# Reading a nanobody interface on a DUF4286 family protein

The surface this nanobody covers on its target, a DUF4286 family protein from Pseudomonadota, combines an extended segment near the N-terminus with neighboring helices rich in acidic residues. All structures and binding outcomes here come from computational prediction, and none from an assay.

Target sequence: MGDTKTTLVEFVVQGPAPDEWRMVLVEQGPWAPPLDGHLSRLQDRMYGCVEAALDGQLAERFPQSHGQHVVIQIDCYDLPRREVEEFFDRFSQGVFKYPDYRDALVASPFVKTLRFEIAFDADDRT

Starting nanobody: EVQLVESGGGLVQTGDSLRLSCAASGSDLSAYSSAWFRQAPGKQRELVARVLRTGITIYADFAKVRFTISRDTAKQTVYLQMSSLRPEDTAVYYCAVSDLAGLYWGQGTQVTVSS

Structure prediction before any mutation:
């Protein structure tokens, strides 16, 4: 652990639907091998976002998000797409199979749904 | 700007108990989710336990029976109570807290469990 602070979320935005709120994480490459440390840091950020949504930190800072849909969005630039997508798929499909996180989601008054999206630099322009 | 200092690590024998402490300063712990992680030599860092602001606790499978995370906001301290320690628990243990602004880490405390 070299750094004593890691950014959790770059920004929070409403949309595109008015009842949907997005916690946006930006991951800027290139990631020098080995990837393990980079993926571990990304994992830490994603868990932090899940926790902040579920325990009311998001709703405290953004009161209009209370009880609405939340998306944790990872915007990736210059990253190894295959390895990052494999990690993302495992995390997004698995986190709420863990009973403690599933129970926290069910019990939370702050979040109606919580889901994940990922985009790579070629995909984020329309 | 929360700052975290771990203590309570050391050399112990298999079967012993040990309590790690993490003193927080610069901000109120009640505003954060708190966690303990560990990293053994040559291995990836892994979650041990978390406690959310709401009091909900989350444990890694290896920790569920033997370890307990707790938080005392009056003392501004996060604890990890470890029991029935085994050589495979040997690692540097890191305290961490998080809010929307970031993840904040301590410098770690070494725990070594001898047979």
């Amino acid at each position: 652990m070299g750094d004593t602070k890691t950014t959790l979320v770059e920004f929070v935005v409403q949309g595109p639907a008015p009842d949907e709120w997005r916690m946006v994480l930006v991951e800027q490459g290139p990631w020098a091998p080995p990837l393990d440390g980079h993926l571990s840091r990304l994992q830490d950020r994603m868990y932090g976002c899940v926790e902040a949504a579920l325990d009311g930190q998001l709703a405290e800072r953004f009161p209009q998000s209370h009880g609405q849909h939340v998306v944790i969005q990872i915007d990736c630039y210059d990253l190894p797409r295959r390895e990052v997508e494999e990690f993302f798929d495992r995390f997004s499909q698995g986190v709420f199979k863990y009973p403690d996180y599933r129970d926290a989601l069910v019990a939370s008054p702050f979040v109606k749904t919580l889901r994940f999206e990922i985009a790579f630099d070629a995909d984020d322009r329309t | 700007e929360v700052q975290l200092v771990e203590s309570g690590g050391g050399l112990v024998q298999t079967g012993d108990s040990l309590r790690l402490s993490c003193a927080a300063s610069g901000s109120d712990l009640s505003a954060y989710s708190s966690a303990w992680f560990r990293q053994a030599p040559g291995k990836q860092r892994e979650l041990v336990a978390r406690v959310l602001r709401t009091g909900i606790t989350i444990y890694a499978d290896f920790a569920k029976v033997r370890f307990t995370i707790s938080r005392d906001t009056a003392k501004q301290t996060v604890y990890l109570q470890m029991s029935s320690l085994r050589p495979e628990d040997t690692a540097v243990y890191y305290c961490a807290v998080s809010d929307l602004a970031g993840l904040y880490w301590g410098q770690g405390t070494q725990v070594t469990v001898s047979s």

Numbering runs sequentially along each chain, without an antibody scheme. Edits are always in the binder, and each variant is compared with the template, the best design so far.

## Variant 1

What happens when CDR2 receives Y59L and CDR3 receives L103W?

Prediction: Binding is computed to be much weaker, and no reliable complex emerges. In the template, binder Y59 hydrogen-bonds through its backbone to target D100, while binder L103 pairs backbones with target T6 and rests against T6 and D44. Tryptophan may be too bulky there, but either edit could be responsible.

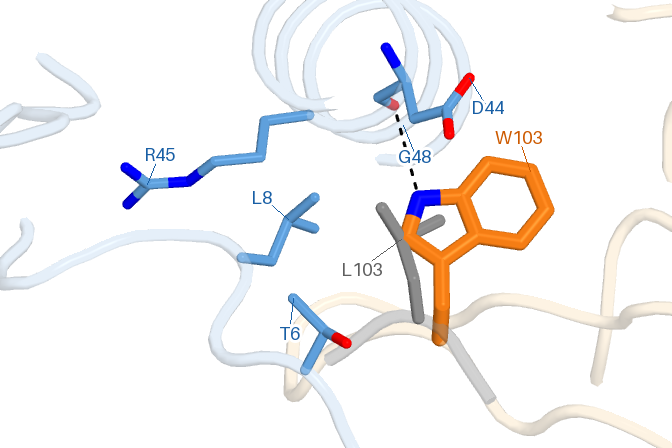
L103W is shown near target T6, L8 and D44, with the old side chain gray, the new one orange and target residues blue. Dashes in these pictures mark polar contacts in a single prediction; a bond that most other predictions lack is treated as absent in the text.

## Variant 2

How does S33R in CDR1 fare together with A101F in CDR3?

Prediction: Predicted affinity rises, and both edits enter the template. Serine 33 offered only a hydrogen bond to target E51. Arginine forms a salt bridge with E51, lies along target A52 and D55, and hydrogen-bonds to Q57 and the G48 backbone. A long, positive side chain plausibly suits this acidic helix. Binder F101 also pairs backbones with target L8, which alanine only grazed, so the credit cannot be divided.

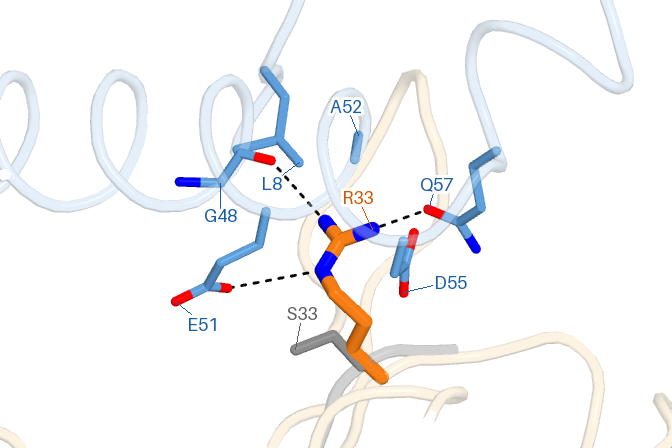
S33R is shown with target G48, E51, D55 and Q57.

## Variant 3

What follows from R33L, L100M and F101L?

Prediction: The combination is computed to be unfavorable. Leucine 33 still touches target E51 but cannot make arginine's salt bridge or side-chain hydrogen bonds. Methionine 100 reaches target M23 while giving up R61 and F62. Leucine 101 meets target R61 but loses the backbone pairing with L8. Any of these losses may contribute.

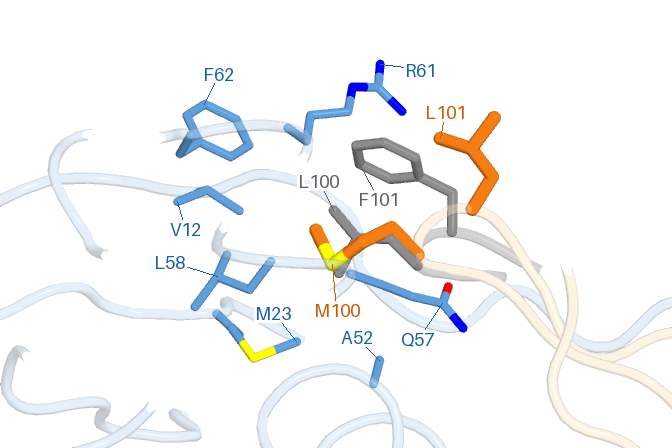
L100M and F101L are shown with target M23, L58, R61 and F62.

## Variant 4

What do R33W, Y59K and L103N do together?

Prediction: They are predicted to be very harmful, leaving no trustworthy placement of the binder. The edits remove the charge facing target E51 and the leucine lying against target T6, L8 and D44. Binder Y59 had only marginal contact with target D100. With no dependable structure, the cause stays uncertain.

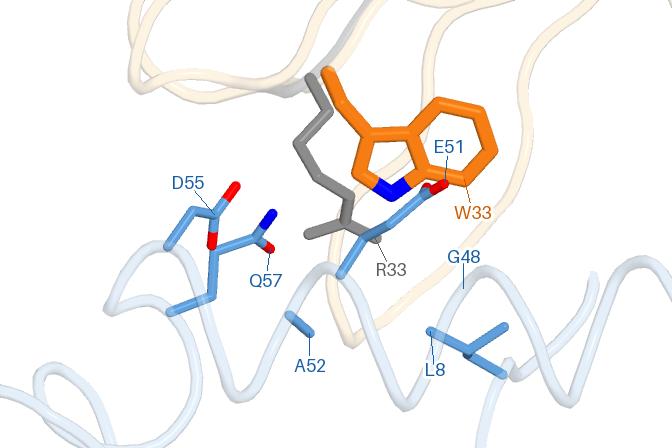
R33W is shown near target E51, D55 and Q57.

## Variant 5

How does CDR3 respond to F101S with L103R?

Prediction: Predicted binding is far weaker. Arginine 103 keeps the backbone pairing with target T6 and forms a salt bridge with D44, but loses leucine's packing. Serine 101 no longer pairs with target L8. The new charge pair apparently cannot make up for the lost contacts along this strand.

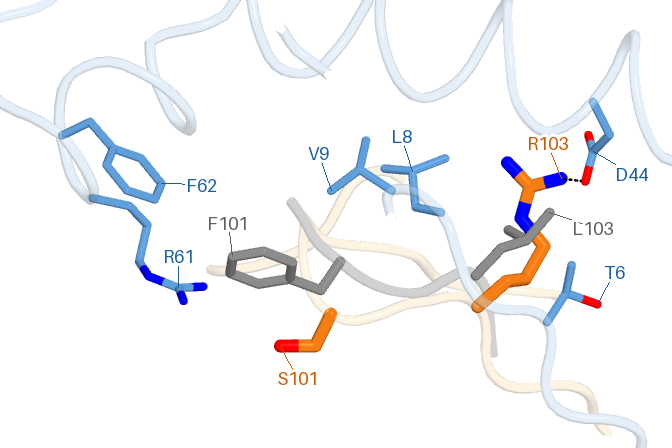
L103R and F101S are shown with target T6, L8 and D44.

## Variant 6

What is the effect of L103T alone?

Prediction: Predicted affinity falls sharply. Threonine preserves the backbone pairing with target T6, but the packing against T6, L8 and D44 disappears. Elsewhere, binder R53 loses its salt bridge to target D55. This single edit shows that the side chain at 103 matters, probably because threonine is too short and polar to cover target L8.

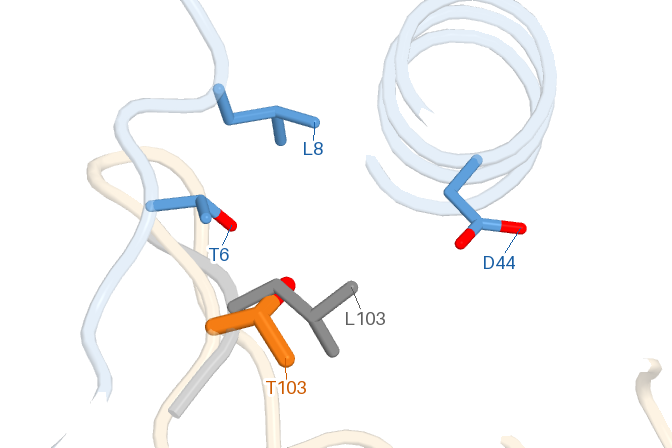
L103T is shown with target T6, L8 and D44.

## Variant 7

Where do A31P, I58K and F101L lead?

Prediction: This variant is far inferior by the score, and the binder shifts on the target. Proline 31 retains the backbone hydrogen bond to target Q57. Isoleucine 58 lay against target D100 and Y101, whereas lysine ends up skimming S40, Q43 and D44. Leucine 101 trades its pairing with target L8 for contact with V9 and R61, and binder R33 loses target E51. Which edit drives the shift is unclear.

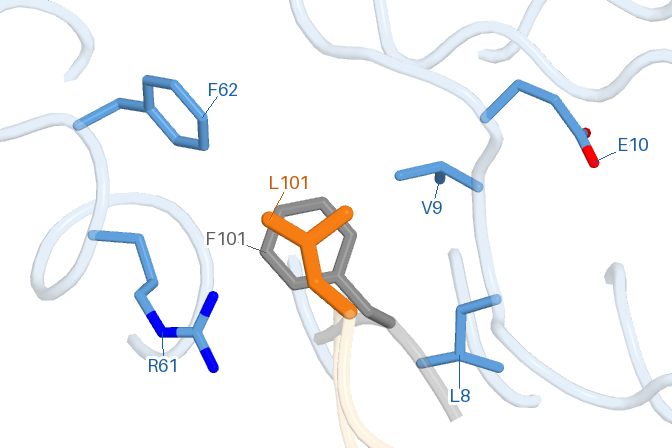
F101L is shown with target L8, V9 and R61.

## Variant 8

What comes of L52F and I56V in CDR2, plus L103M?

Prediction: The set is predicted to be helpful and is carried forward. Leucine 52 touched only target E51, while phenylalanine spreads across E51, L54 and D55, suggesting that a broad ring fits this helix face. Valine 56 largely withdraws from target A104. Methionine 103 keeps the T6 backbone pairing and the nonpolar contact with L8 on the target. No edit is isolated as the source of the gain.

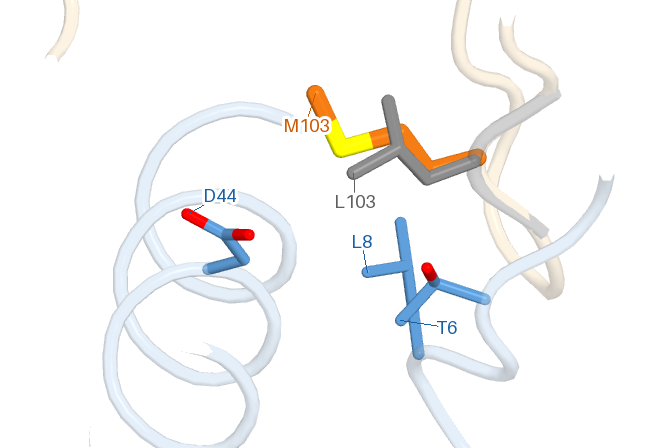
L103M is shown with target T6, L8 and D44.

## Variant 9

How do A31R, R33S and F101N compare with the template?

Prediction: They are computed to be strongly unfavorable. Arginine 31 loses alanine's backbone hydrogen bond to target Q57. Serine 33 reaches only target E51, and asparagine 101 loses the pairing with target L8. Binder R53 and T54 also shed hydrogen bonds to target D55, so the losses extend into CDR2.

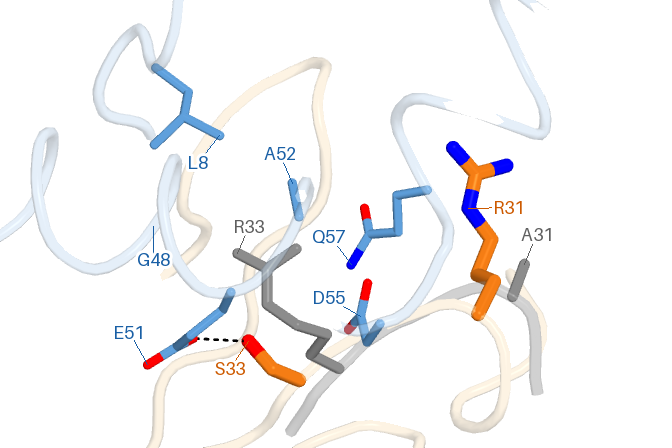
R33S and A31R are shown with target E51, D55 and Q57.

## Variant 10

What if R33S and F101A restore both starting residues?

Prediction: Predicted binding is much weaker. Arginine's network shrinks to serine's hydrogen bond with target E51, and alanine 101 scarcely reaches target L8. The later edits at binder positions 52, 56 and 103 do not substitute for this pair, though its members remain untested separately.

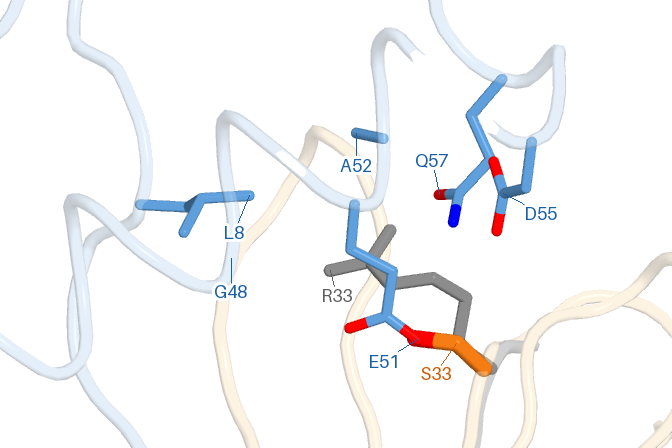
R33S is shown with target G48, E51, D55 and Q57.

## Variant 11

What does M103E do by itself?

Prediction: Predicted affinity drops steeply, and the binder adopts a different position. Glutamate hydrogen-bonds to target T6, but methionine's backbone pairing with T6 and packing on L8 are gone. Binder R33 also loses its packing on target E51. A negative charge is probably ill suited to a site bordered by the target's nonpolar L8 and acidic D44.

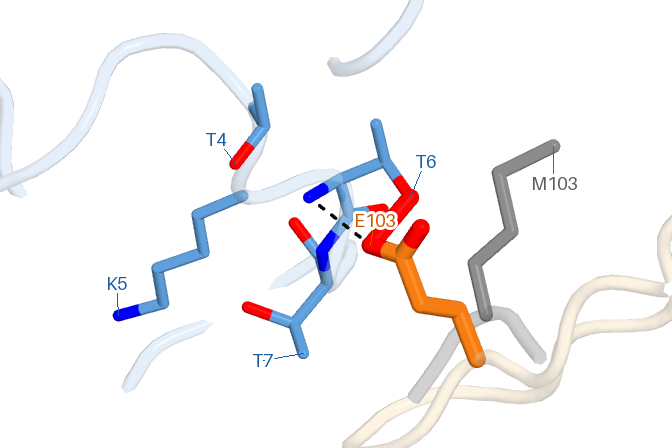
M103E is shown with target K5, T6 and T7, with the old binder laid onto the new pose.

## Variant 12

What results from A31G, Y59L and L100R?

Prediction: The edits are predicted to be very harmful, and no credible binding mode appears. In the template, binder A31 and Y59 make backbone hydrogen bonds to target Q57 and D100, respectively. Binder L100 nestles against target L58, R61 and F62, where arginine would plausibly meet greasy surfaces and a like charge. The other edits may matter too.

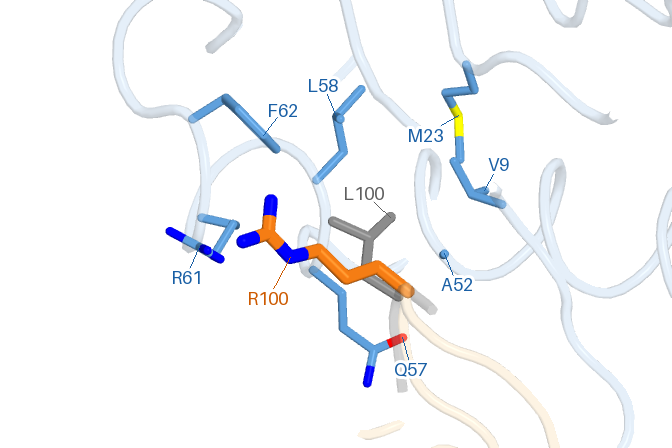
L100R is shown near target L58, R61 and F62, with the variant laid onto the earlier design's pose.

## Variant 13

How do the adjacent edits D99T and L100I fare?

Prediction: The variant is inferior by the score. Position 99 has little target contact with either side chain. Isoleucine 100 keeps target L58 but exchanges R61 and F62 for M23 and A52. Its earlier branch point may fit less well, although D99T could also alter the loop.

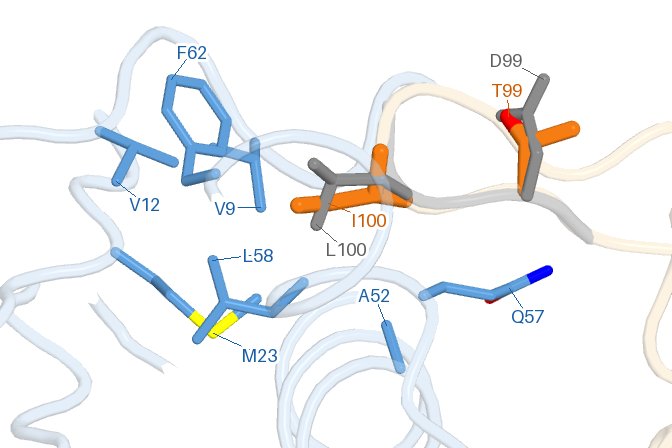
L100I and D99T are shown with target M23, A52, L58 and F62.

## Variant 14

What changes with G102N in CDR3?

Prediction: Predicted binding is stronger, and the edit joins the template. Glycine only brushed the target, whereas asparagine packs against target K5. Neighboring binder F101 gains a backbone pairing with target V9. Replacing flexible glycine may steady the loop alongside the target strand, and here the gain belongs to one edit.

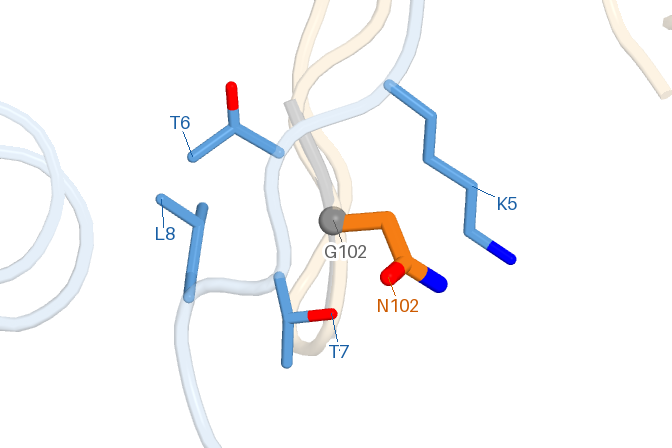
G102N is shown with target K5, T6, T7 and L8.

## Variant 15

What is the outcome of F52L, D99N and L100F?

Prediction: Predicted affinity falls. Phenylalanine 100 keeps leucine's partners and extends to target V9, V12 and M23, among others. However, leucine 52 loses target L54, and binder F101 loses its pairing with target V9. Position 99 stays peripheral. The larger ring may disturb the loop, or F52L may carry the cost; broader contact at one position does not ensure a better design.

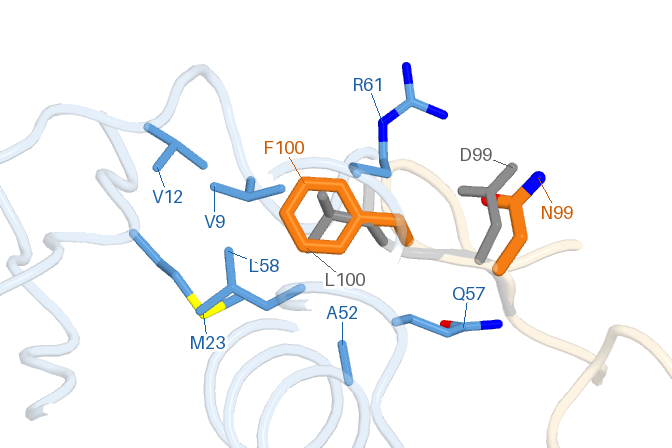
L100F and D99N are shown with target V9, V12, M23 and L58.

## What this target wants from a binder

The best design is variant 14, which carries S33R, L52F, I56V, A101F, G102N and L103M. Its interface is modelled confidently, and its predicted binding is far stronger than the starting design's.

Final nanobody: EVQLVESGGGLVQTGDSLRLSCAASGSDLSAYRSAWFRQAPGKQRELVARVFRTGVTIYADFAKVRFTISRDTAKQTVYLQMSSLRPEDTAVYYCAVSDLFNMYWGQGTQVTVSS

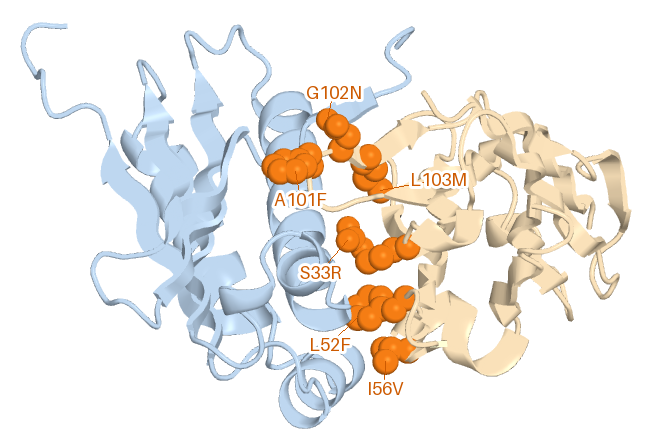
The whole final complex is shown with the target pale blue, the binder pale orange and side chains that differ from the start as orange spheres.

Along the target's N-terminal segment, the predictions favor backbone pairing through binder F101, M103 and W105. Position 103 has the clearest requirement: a flexible, nonpolar side chain such as leucine or methionine that can cover target L8. Asparagine is preferred to glycine at binder position 102.

On the acidic helix, the predictions favor binder R33, accompanied by the unedited R50 and R53, facing target E51, D55 and E60. The best design also places binder F52 against target L54, L100 against target L58 and F62, and I58 against target Y101. Support for R33, F52, I58, L100 and F101 comes from combined edits, so their individual contributions are less certain.

The predictions argue against short polar or charged residues at binder position 103, against giving up R33 and F101, and against gaining a salt bridge or extra packing at the expense of the backbone pairing and nonpolar contacts along the target strand.